# Side chains at the interface of a minibinder and a bacterial phosphodiesterase

The target is a bacterial RNA 2',3'-cyclic phosphodiesterase.

Target sequence: MRLFVALEIPSVVRENFAALVRDLRSVAPLVKWARSENFHITLKFIGEVKDAKLAGIVSALQLLCGVYVGVHNHPVNVCFRGLGFFPNEKHPRVFWAGIEASSNLRALASDIERATEKLGIQRKQRPFSPHLTLARFEHPRLPEKLRSAIQENAARDFGSLRTNQFHLIESKLKSSGAEYTTVESFPFAAAEA

Starting minibinder: MKKFFNTPEEQDFFEGLKEFYEEQGLPSVSDFVQDYNFEMGKPLTEEQEKEFMEEFMEEYNAQ

Predicted starting complex, target first:
């Protein structure tokens, strides 16, 4: 089974990004745009694991969140800031929205890495760089009309989110694209009034 | 025998990875390639990933 850990995108923010994608798709309809129901902020790609490992992963993440609740951890705040490309704009493979987040998001991602490492899941070595994926390119040609449209939207307000939970998600590849199913939800802080 | 950097599209991918490598280092390239192939529905095996990273460094060092 193919697993990852992510933050959910609330409906208002999801619709803001869906509107951006609709505007950009009108200029570049052949690009592989992410579906709005699939928008997320990845905390860890776990990857392909044997089904027998699932219960251990769930237990480790539940234990982590029990500690966070026990020390009265706070919700995470995220603001979306800027549009960019991986590896870079000259050789684009992923088009994304950037994230400014409270420092506890980086700490949470680091703790998830450690918790899953104890189960033999490879720890990522790169610094945590959270983003929201908007499109993927198999071919690196970015039409000038699309590049201009992206630049015109670089200061667009996509909103913010505040969340007290993360999710373990299974990714199933279907003929229609990736289908995401929430396996388990993990509250790590109490909701604030 | 090269498996990964033969076509013009694969060479363009190499150029993007090369610049990414120079800015952020080899572990960031490995992490990006794993995530990218997983999301494209073409996950590399552990052996294929090792071969990819070896060929990347060979191509980079041949510059």
């Amino acid at each position: 089974m193919r697993l990852f850990v992510a933050l959910e995108i609330p409906s208002v923010v999801r619709e803001n990004f869906a509107a951006l994608v609709r505007d950009l798709r009108s200029v570049a309809p052949l690009v592989k745009w992410a579906r709005s129901e699939n928008f997320h902020i990845t905390l860890k790609f776990i990857g392909e694991v044997k089904d027998a490992k699932l219960a251990g992963i769930v237990s480790a993440l539940q234990l982590l969140c029990g500690v966070y609740v026990g020390v009265h951890n706070h919700p995470v705040n995220v603001c979306f800031r800027g549009l960019g490309f991986f590896p870079n704009e000259k050789h684009p493979r992923v088009f994304w929205a950037g994230i400014e987040a409270s420092s506890n998001l980086r700490a949470l991602a680091s703790d998830i890495e450690r918790a899953t490492e104890k189960l033999g899941i490879q720890r990522k070595q790169r610094p945590f760089s959270p983003h929201l994926t908007l499109a993927r390119f198999e071919h690196p040609r970015l039409p000038e009309k699309l590049r201009s449209a992206i630049q015109e939207n670089a200061a667009r307000d996509f909103g913010s989110l505040r969340t007290n939970q993360f999710h373990l998600i299974e990714s199933k590849l279907k003929s229609s694209g990736a289908e995401y199913t929430t396996v388990e939800s993990f509250p790590f802080a109490a909701a604030e009034a | 025998m090269k498996k990964f950097f033969n076509t013009p599209e694969e060479q363009d991918f190499f150029e993007g990875l090369k610049e990414f490598y120079e800015e952020q280092g080899l572990p960031s390239v490995s992490d990006f390639v794993q995530d990218y192939n997983f999301e494209m529905g073409k996950p590399l095996t552990e052996e294929q990933e090792k071969e990819f990273m070896e060929e990347f460094m060979e191509e980079y060092n041949a510059q």

All structures and effects described here are a model's predictions, plausible but untested by experiment.

## The end of helix 2

How does a binder mutant with E19K and M40N compare with the parent, the best design so far?

Result: It underperforms by a wide margin in silico and has no reliable pose. In the parent, Glu19 of helix 1 hydrogen-bonds to target Asn88, while Met40 of helix 2 rests against target Arg136 and Glu138. Reversing one residue's charge or shortening the other's nonpolar side chain could be responsible.

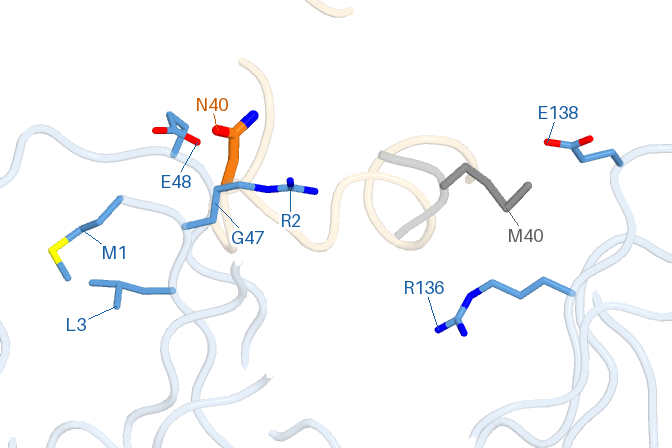
M40N on the parent's pose near target Arg136 and Glu138, with the old side chain gray, the new one orange and target residues blue. The close-ups each come from a single predicted structure, whose polar contacts are dashed; the discussion ignores those that don't recur across predictions.

What happens with F38Y and E39S?

Result: The pair is predicted to impair binding severely, leaving the pose uncertain. The parent's Phe38 lies against target Arg2, Phe45 and Ser171, and its backbone hydrogen-bonds to Arg2. Binder Glu39 forms a salt bridge with target Arg136 and a hydrogen bond with target Tyr180. Serine cannot supply that charge, and tyrosine's extra hydroxyl may also fit poorly.

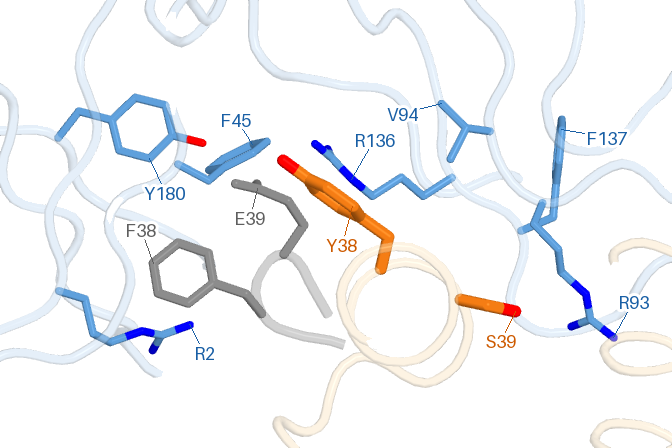
F38Y and E39S on the parent's pose, with target Arg2, Phe45, Arg136 and Tyr180.

How do F38L and E39I fare at the same positions?

Result: This mutant also underperforms badly in silico, and the model cannot place it with confidence. Both new side chains are hydrophobic, but leucine lacks a flat ring and isoleucine cannot form a salt bridge. Nonpolar bulk alone appears insufficient here.

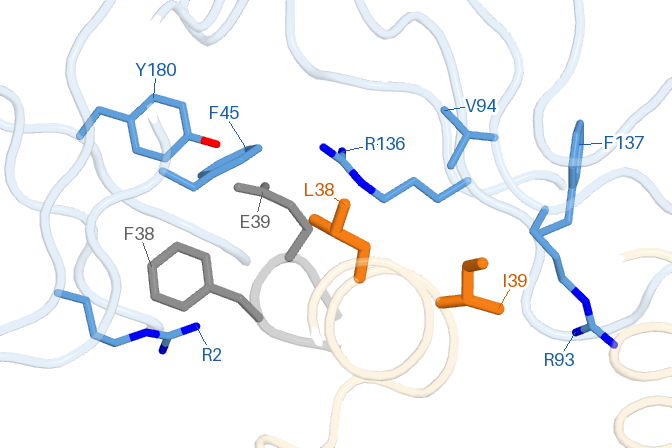
F38L and E39I on the parent's pose, with target Arg2, Phe45 and Arg136.

## Helix 1 and the middle of helix 2

What do E19D and F20M do in helix 1?

Result: They are predicted to improve binding, and the mutant becomes the parent. Asp19 keeps the acidic charge and the hydrogen bond to target Asn88, while Met20 takes over the nonpolar contact with target Pro87. Binder Asp12 loses a backbone hydrogen bond to target His91. These contacts do not explain the gain.

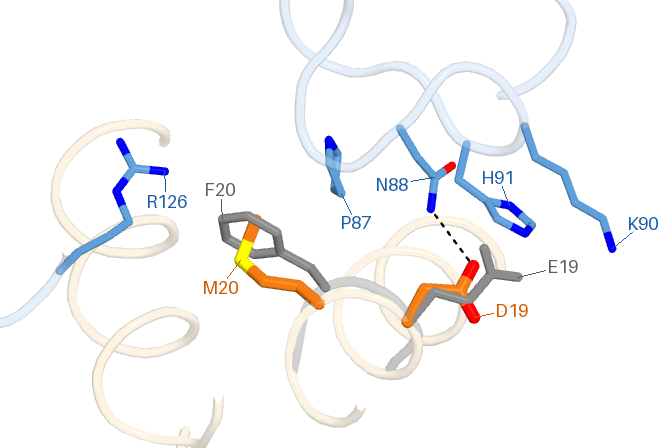
E19D and F20M beside target Pro87 and Asn88.

What follows from pairing D12E with Y36E?

Result: The mutant greatly underperforms in silico, with no dependable pose. In helix 1, the parent's Asp12 hydrogen-bonds to target His91, touches Pro140 and forms a salt bridge with Arg93. In helix 2, its Tyr36 covers target Arg93 and Val94 and hydrogen-bonds to the Phe137 backbone. D12E preserves charge but changes reach, whereas Y36E removes an entire ring. Either may matter.

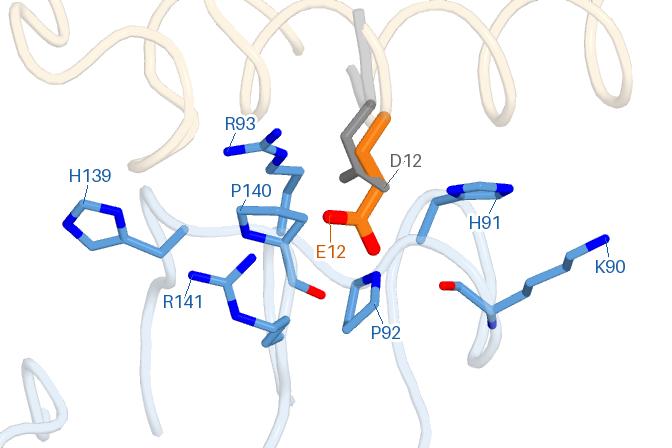
D12E on the parent's pose, near target His91, Arg93 and Pro140.

What is the effect of F32I with E39L?

Result: Binding is predicted to be sharply impaired, and the placement is unresolved. The parent's Phe32 spans target Phe86, Pro87 and Arg126, a surface that a smaller, branched isoleucine may cover poorly. Leucine at binder position 39 might still touch target Phe45, as the glutamate does, but cannot pair with the charge of Arg136.

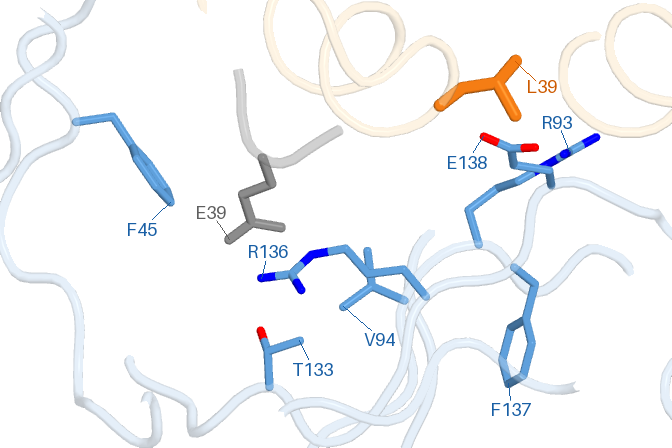
E39L on the parent's pose, near target Phe45 and Arg136.

How does a mutant with D19S and E39R compare?

Result: It underperforms heavily in silico and finds no convincing pose. Serine may be too short to keep binder Asp19's hydrogen bond to target Asn88. E39R puts a positive charge where an acid pairs with target Arg136, so repulsion is plausible.

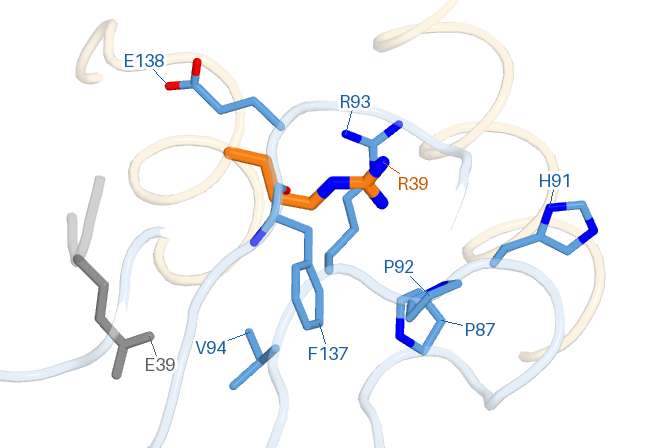
E39R on the parent's pose, with target Arg93, Val94 and Phe137.

## Along the faces of both helices

What comes of G16Q and D35L?

Result: These swaps are predicted to impair binding greatly, and no trustworthy pose emerges. Gly16 in the binder's helix 1 only grazes target Pro87, Asn88 and His91, but that need not mean there is room for glutamine. In helix 2, Asp35 touches target Phe45 and forms a salt bridge with Lys124, which leucine cannot retain.

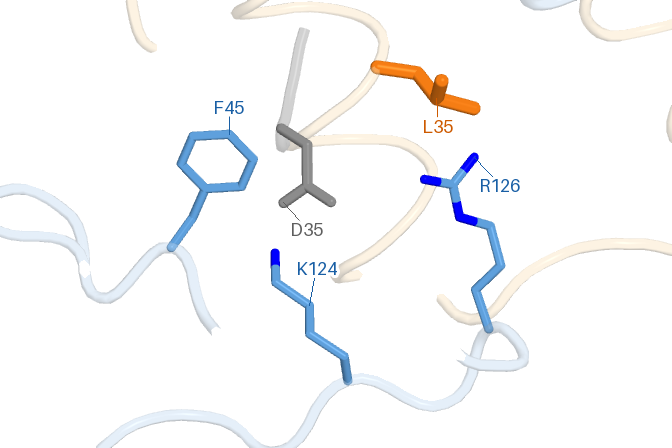
D35L on the parent's pose, with target Phe45, Lys124 and Arg126.

And if F38Q accompanies E39R?

Result: The mutant underperforms by a long way in silico, its position uncertain. The parent's Phe38 now sits among target Arg2, Phe4, Phe45 and Gly47, a partly aromatic patch that probably suits a ring better than a polar amide. The charge reversal facing target Arg136 is again a suspect.

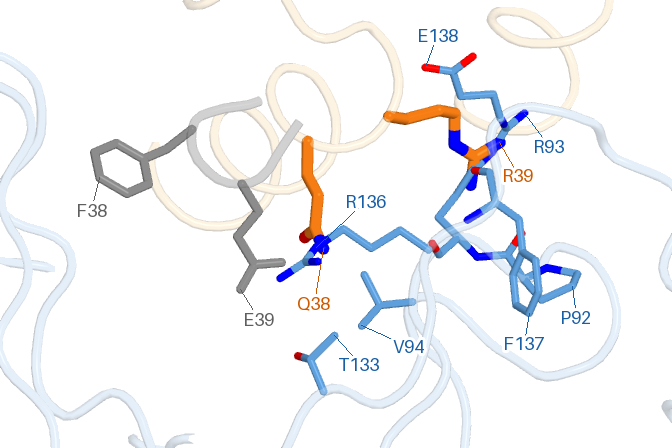
F38Q and E39R on the parent's pose, with target Arg93, Thr133 and Arg136.

What happens when G16Q is combined with P27T?

Result: A large impairment of binding is predicted, again without a reliable pose. Threonine replaces the proline that rests on target Gln125 at the start of helix 2. Both mutants containing G16Q fare poorly, which suggests crowding against the target's Pro87 loop, although neither isolates that swap.

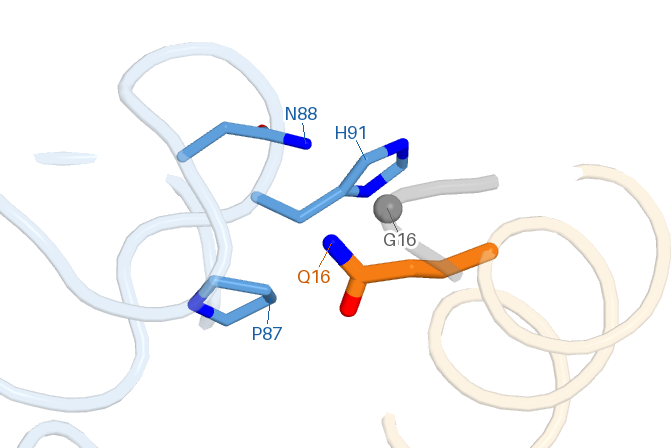
G16Q beside target Pro87, Asn88 and His91.

How do Y36T and E39Y perform together?

Result: They underperform markedly in silico, and the pose is unsettled. Threonine is probably too small to reproduce binder Tyr36's contacts with target Arg93, Val94 and Phe137. The new tyrosine at position 39 restores a ring to the helix, but at the cost of the acid facing target Arg136.

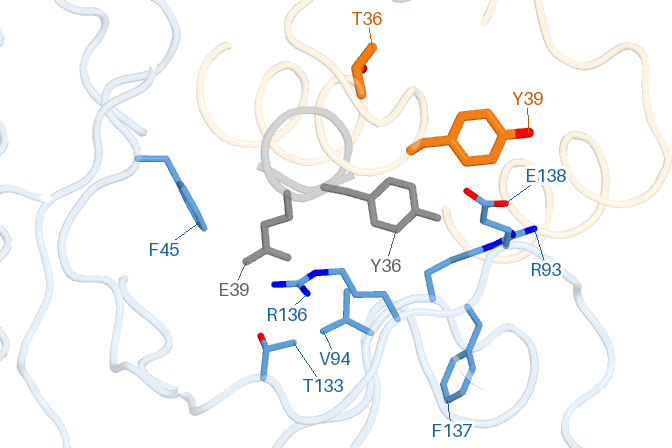
Y36T and E39Y on the parent's pose, with target Arg93, Val94 and Arg136.

## The start of helix 2 and the binder's loops

What do F4Y and P27A bring?

Result: The mutant outperforms the parent in silico and replaces it. Binder position 4, in a loop, makes no lasting target contact with either ring, and Ala27 only brushes target Gln125, so the proline's contact seems dispensable.

Elsewhere, binder Asp31 gains a salt bridge to target Lys124 as binder Gln34 loses its hydrogen bond there. The backbone of binder Glu39 gains a hydrogen bond to target Lys32, and binder Phe38 trades target Phe4 and Phe45 for Leu173. This mixed rearrangement offers no clear cause for the gain.

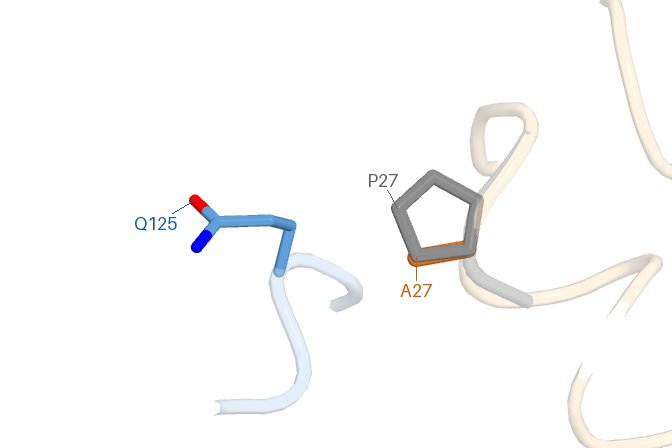
P27A beside target Gln125, with the old binder laid onto the new pose.

What is the outcome of S28Y with P43D?

Result: Binding is predicted to improve, so both swaps carry forward. In helix 2, Ser28 touches target Arg126, whereas the larger Tyr28 also reaches Pro127. In the loop after that helix, Asp43 exchanges proline's contact with target Leu173 for a salt bridge to Arg2. Broader packing and complementary charge could both help.

The pose also shifts. Binder Phe13 meets target Pro87, and binder Asp31 trades its salt bridge with target Lys124 for hydrogen bonds to the backbone of Gln125 and Arg126. Binder Phe32 leaves target Val94, and binder Tyr36 loses its bond to target Phe137.

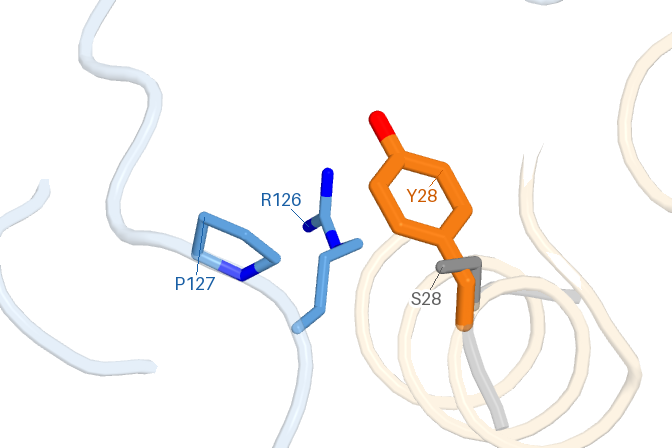
S28Y beside target Arg126 and Pro127, with the old binder laid onto the new pose.

## Around target Arg93 and Arg136

How does the pair E9Y and E39D fare?

Result: It outperforms in silico, giving a new parent. In helix 1, Glu9 offers just a backbone hydrogen bond to target Arg93. Tyr9 keeps it, adds hydrogen bonds to Arg93 and the Phe137 backbone, and lies against Arg93, Glu138, His139 and Pro140. The shorter Asp39 gives up a hydrogen bond to target Thr133 but retains the Phe45 contact and the Arg136 salt bridge.

Around target Arg93, binder Tyr36 gains a hydrogen bond, binder Asp12 loses its salt bridge, and binder Lys42 brings a like charge close. The new ring is a plausible source of the gain, though it is not tested alone.

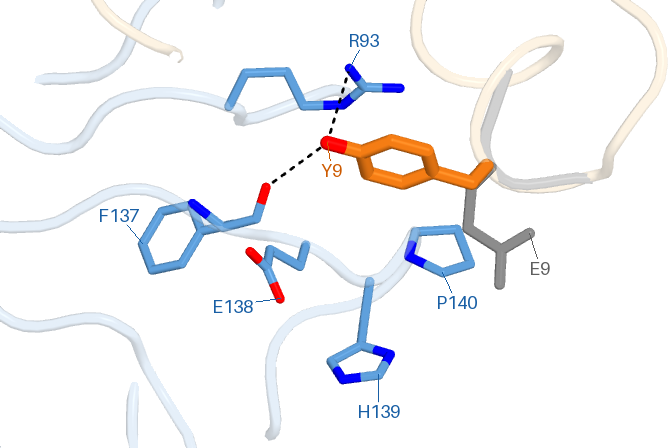
E9Y among target Arg93, Phe137, Glu138, His139 and Pro140.

What do Y9K and D12Q do?

Result: They are predicted to impair binding substantially. Of the tyrosine's contacts, Lys9 retains only the backbone bond to target Arg93 and the packing on Glu138. Gln12 still touches target Pro140 but loses His91. Binder Gln34 gains a hydrogen bond to target Lys124, apparently too little to offset the losses along helix 1.

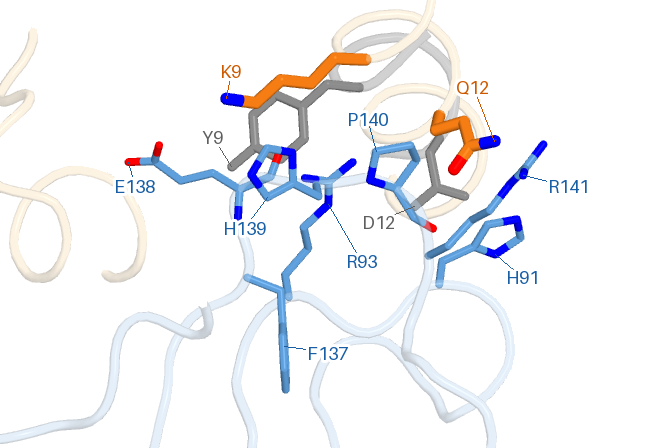
Y9K and D12Q, with target His91, Arg93, Glu138 and Pro140.

What if D12Q is paired with D35T instead?

Result: The mutant underperforms steeply in silico. Gln12 again loses target His91. Thr35 stays against target Phe45 but lacks the salt bridges that the parent's Asp35 now makes to both Lys124 and Arg126. Other packing contacts come and go, but the loss of these polar links is the likelier explanation.

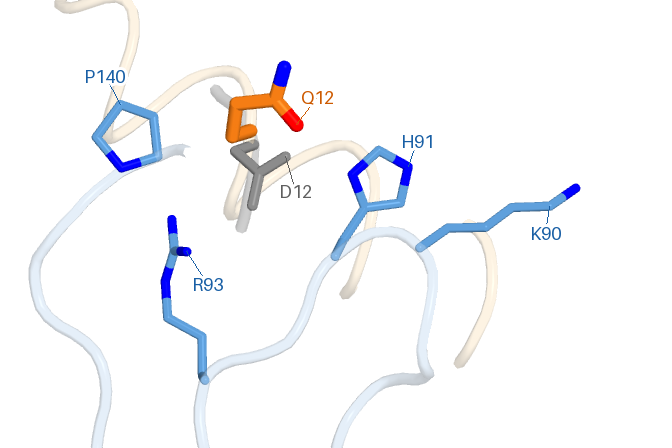
D12Q near target His91, Arg93 and Pro140.

How do the neighboring swaps D35I and Y36R perform?

Result: The model predicts strongly impaired binding. Ile35 likewise keeps target Phe45 and forfeits both salt bridges. Arg36 loses the tyrosine's packing on target Arg93 and Val94 and its hydrogen bond to Arg93, and instead sets a positive charge beside that arginine. New salt bridges from binder Asp12 to target Arg93 and binder Asp31 to target Arg126 do not appear to compensate.

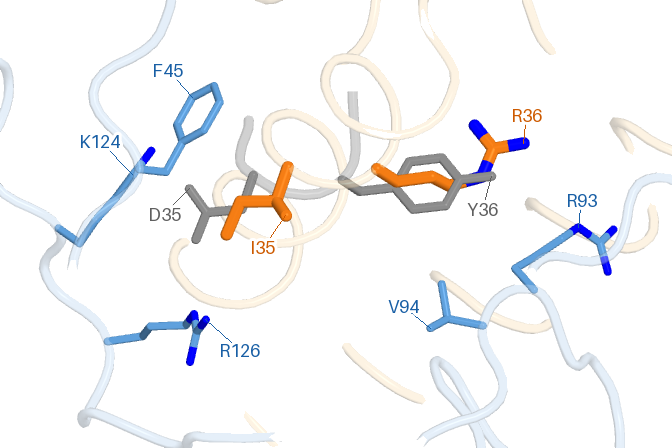
D35I and Y36R, with target Phe45, Arg93, Val94, Lys124 and Arg126.

What happens with E15S and D39W?

Result: This mutant underperforms by a large margin in silico. Ser15 in helix 1 touches target His91, as the glutamate does. Trp39 reaches target Phe4, His40, Thr42 and Arg136, but the salt bridge and the Phe45 contact disappear, as does binder Tyr36's hydrogen bond to target Arg93. Wider packing seems a poor substitute for the acid, though E15S may contribute.

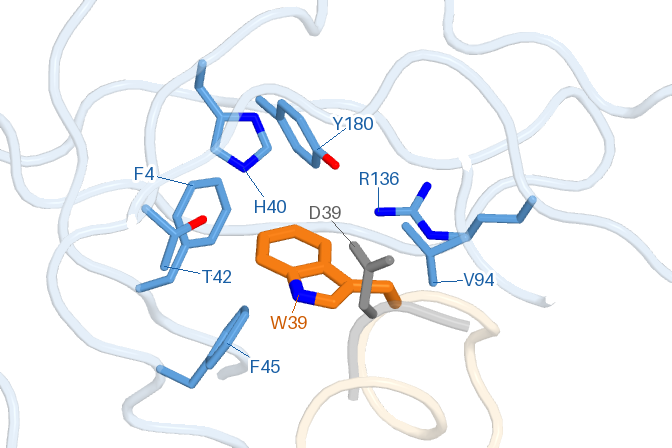
D39W among target Phe4, His40, Thr42, Phe45 and Arg136.

## What the target wants from a binder

The best design carries F4Y, E9Y, E19D, F20M, P27A, S28Y, E39D and P43D. It far outperforms the starting binder in silico, and its interface is predicted with confidence.

Final minibinder: MKKYFNTPYEQDFFEGLKDMYEEQGLAYVSDFVQDYNFDMGKDLTEEQEKEFMEEFMEEYNAQ

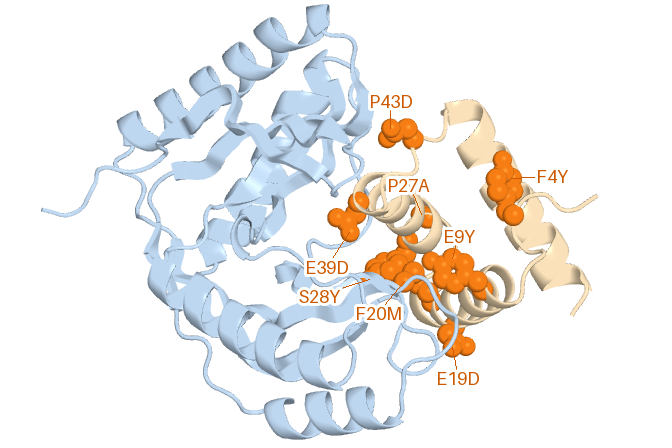
The whole final complex, with the target pale blue, the binder pale orange and side chains that differ from the start as orange spheres.

The predictions favor acids facing the target's basic residues, with aromatic rings packed alongside. Because swaps come in pairs, each preference is an inference.

On helix 1, they favor Tyr9 against target Arg93 and Glu138 through Pro140, and Asp12 against target His91. Binder Phe13 and Met20 cover target Pro87, while an acid at position 19 bonds to target Asn88.

On helix 2, the favored rings are Tyr28 and Phe32 around target Arg126, Tyr36 on target Arg93 and Val94, and Phe38 by target Arg2, Phe4 and Phe45. Binder Asp31 and Asp35 engage the target's loop from Lys124 to Arg126, and binder Asp39 pairs with target Arg136. Just past the helix, binder Asp43 pairs with target Arg2, despite the like charge of target Glu48 nearby.

The predictions argue against removing the acid at binder position 35 or 39, even for a residue that packs more widely. They also disfavor replacing Asp12 or the rings at 9, 32, 36 and 38, putting glutamine in place of Gly16, and introducing positive side chains opposite the target's arginines.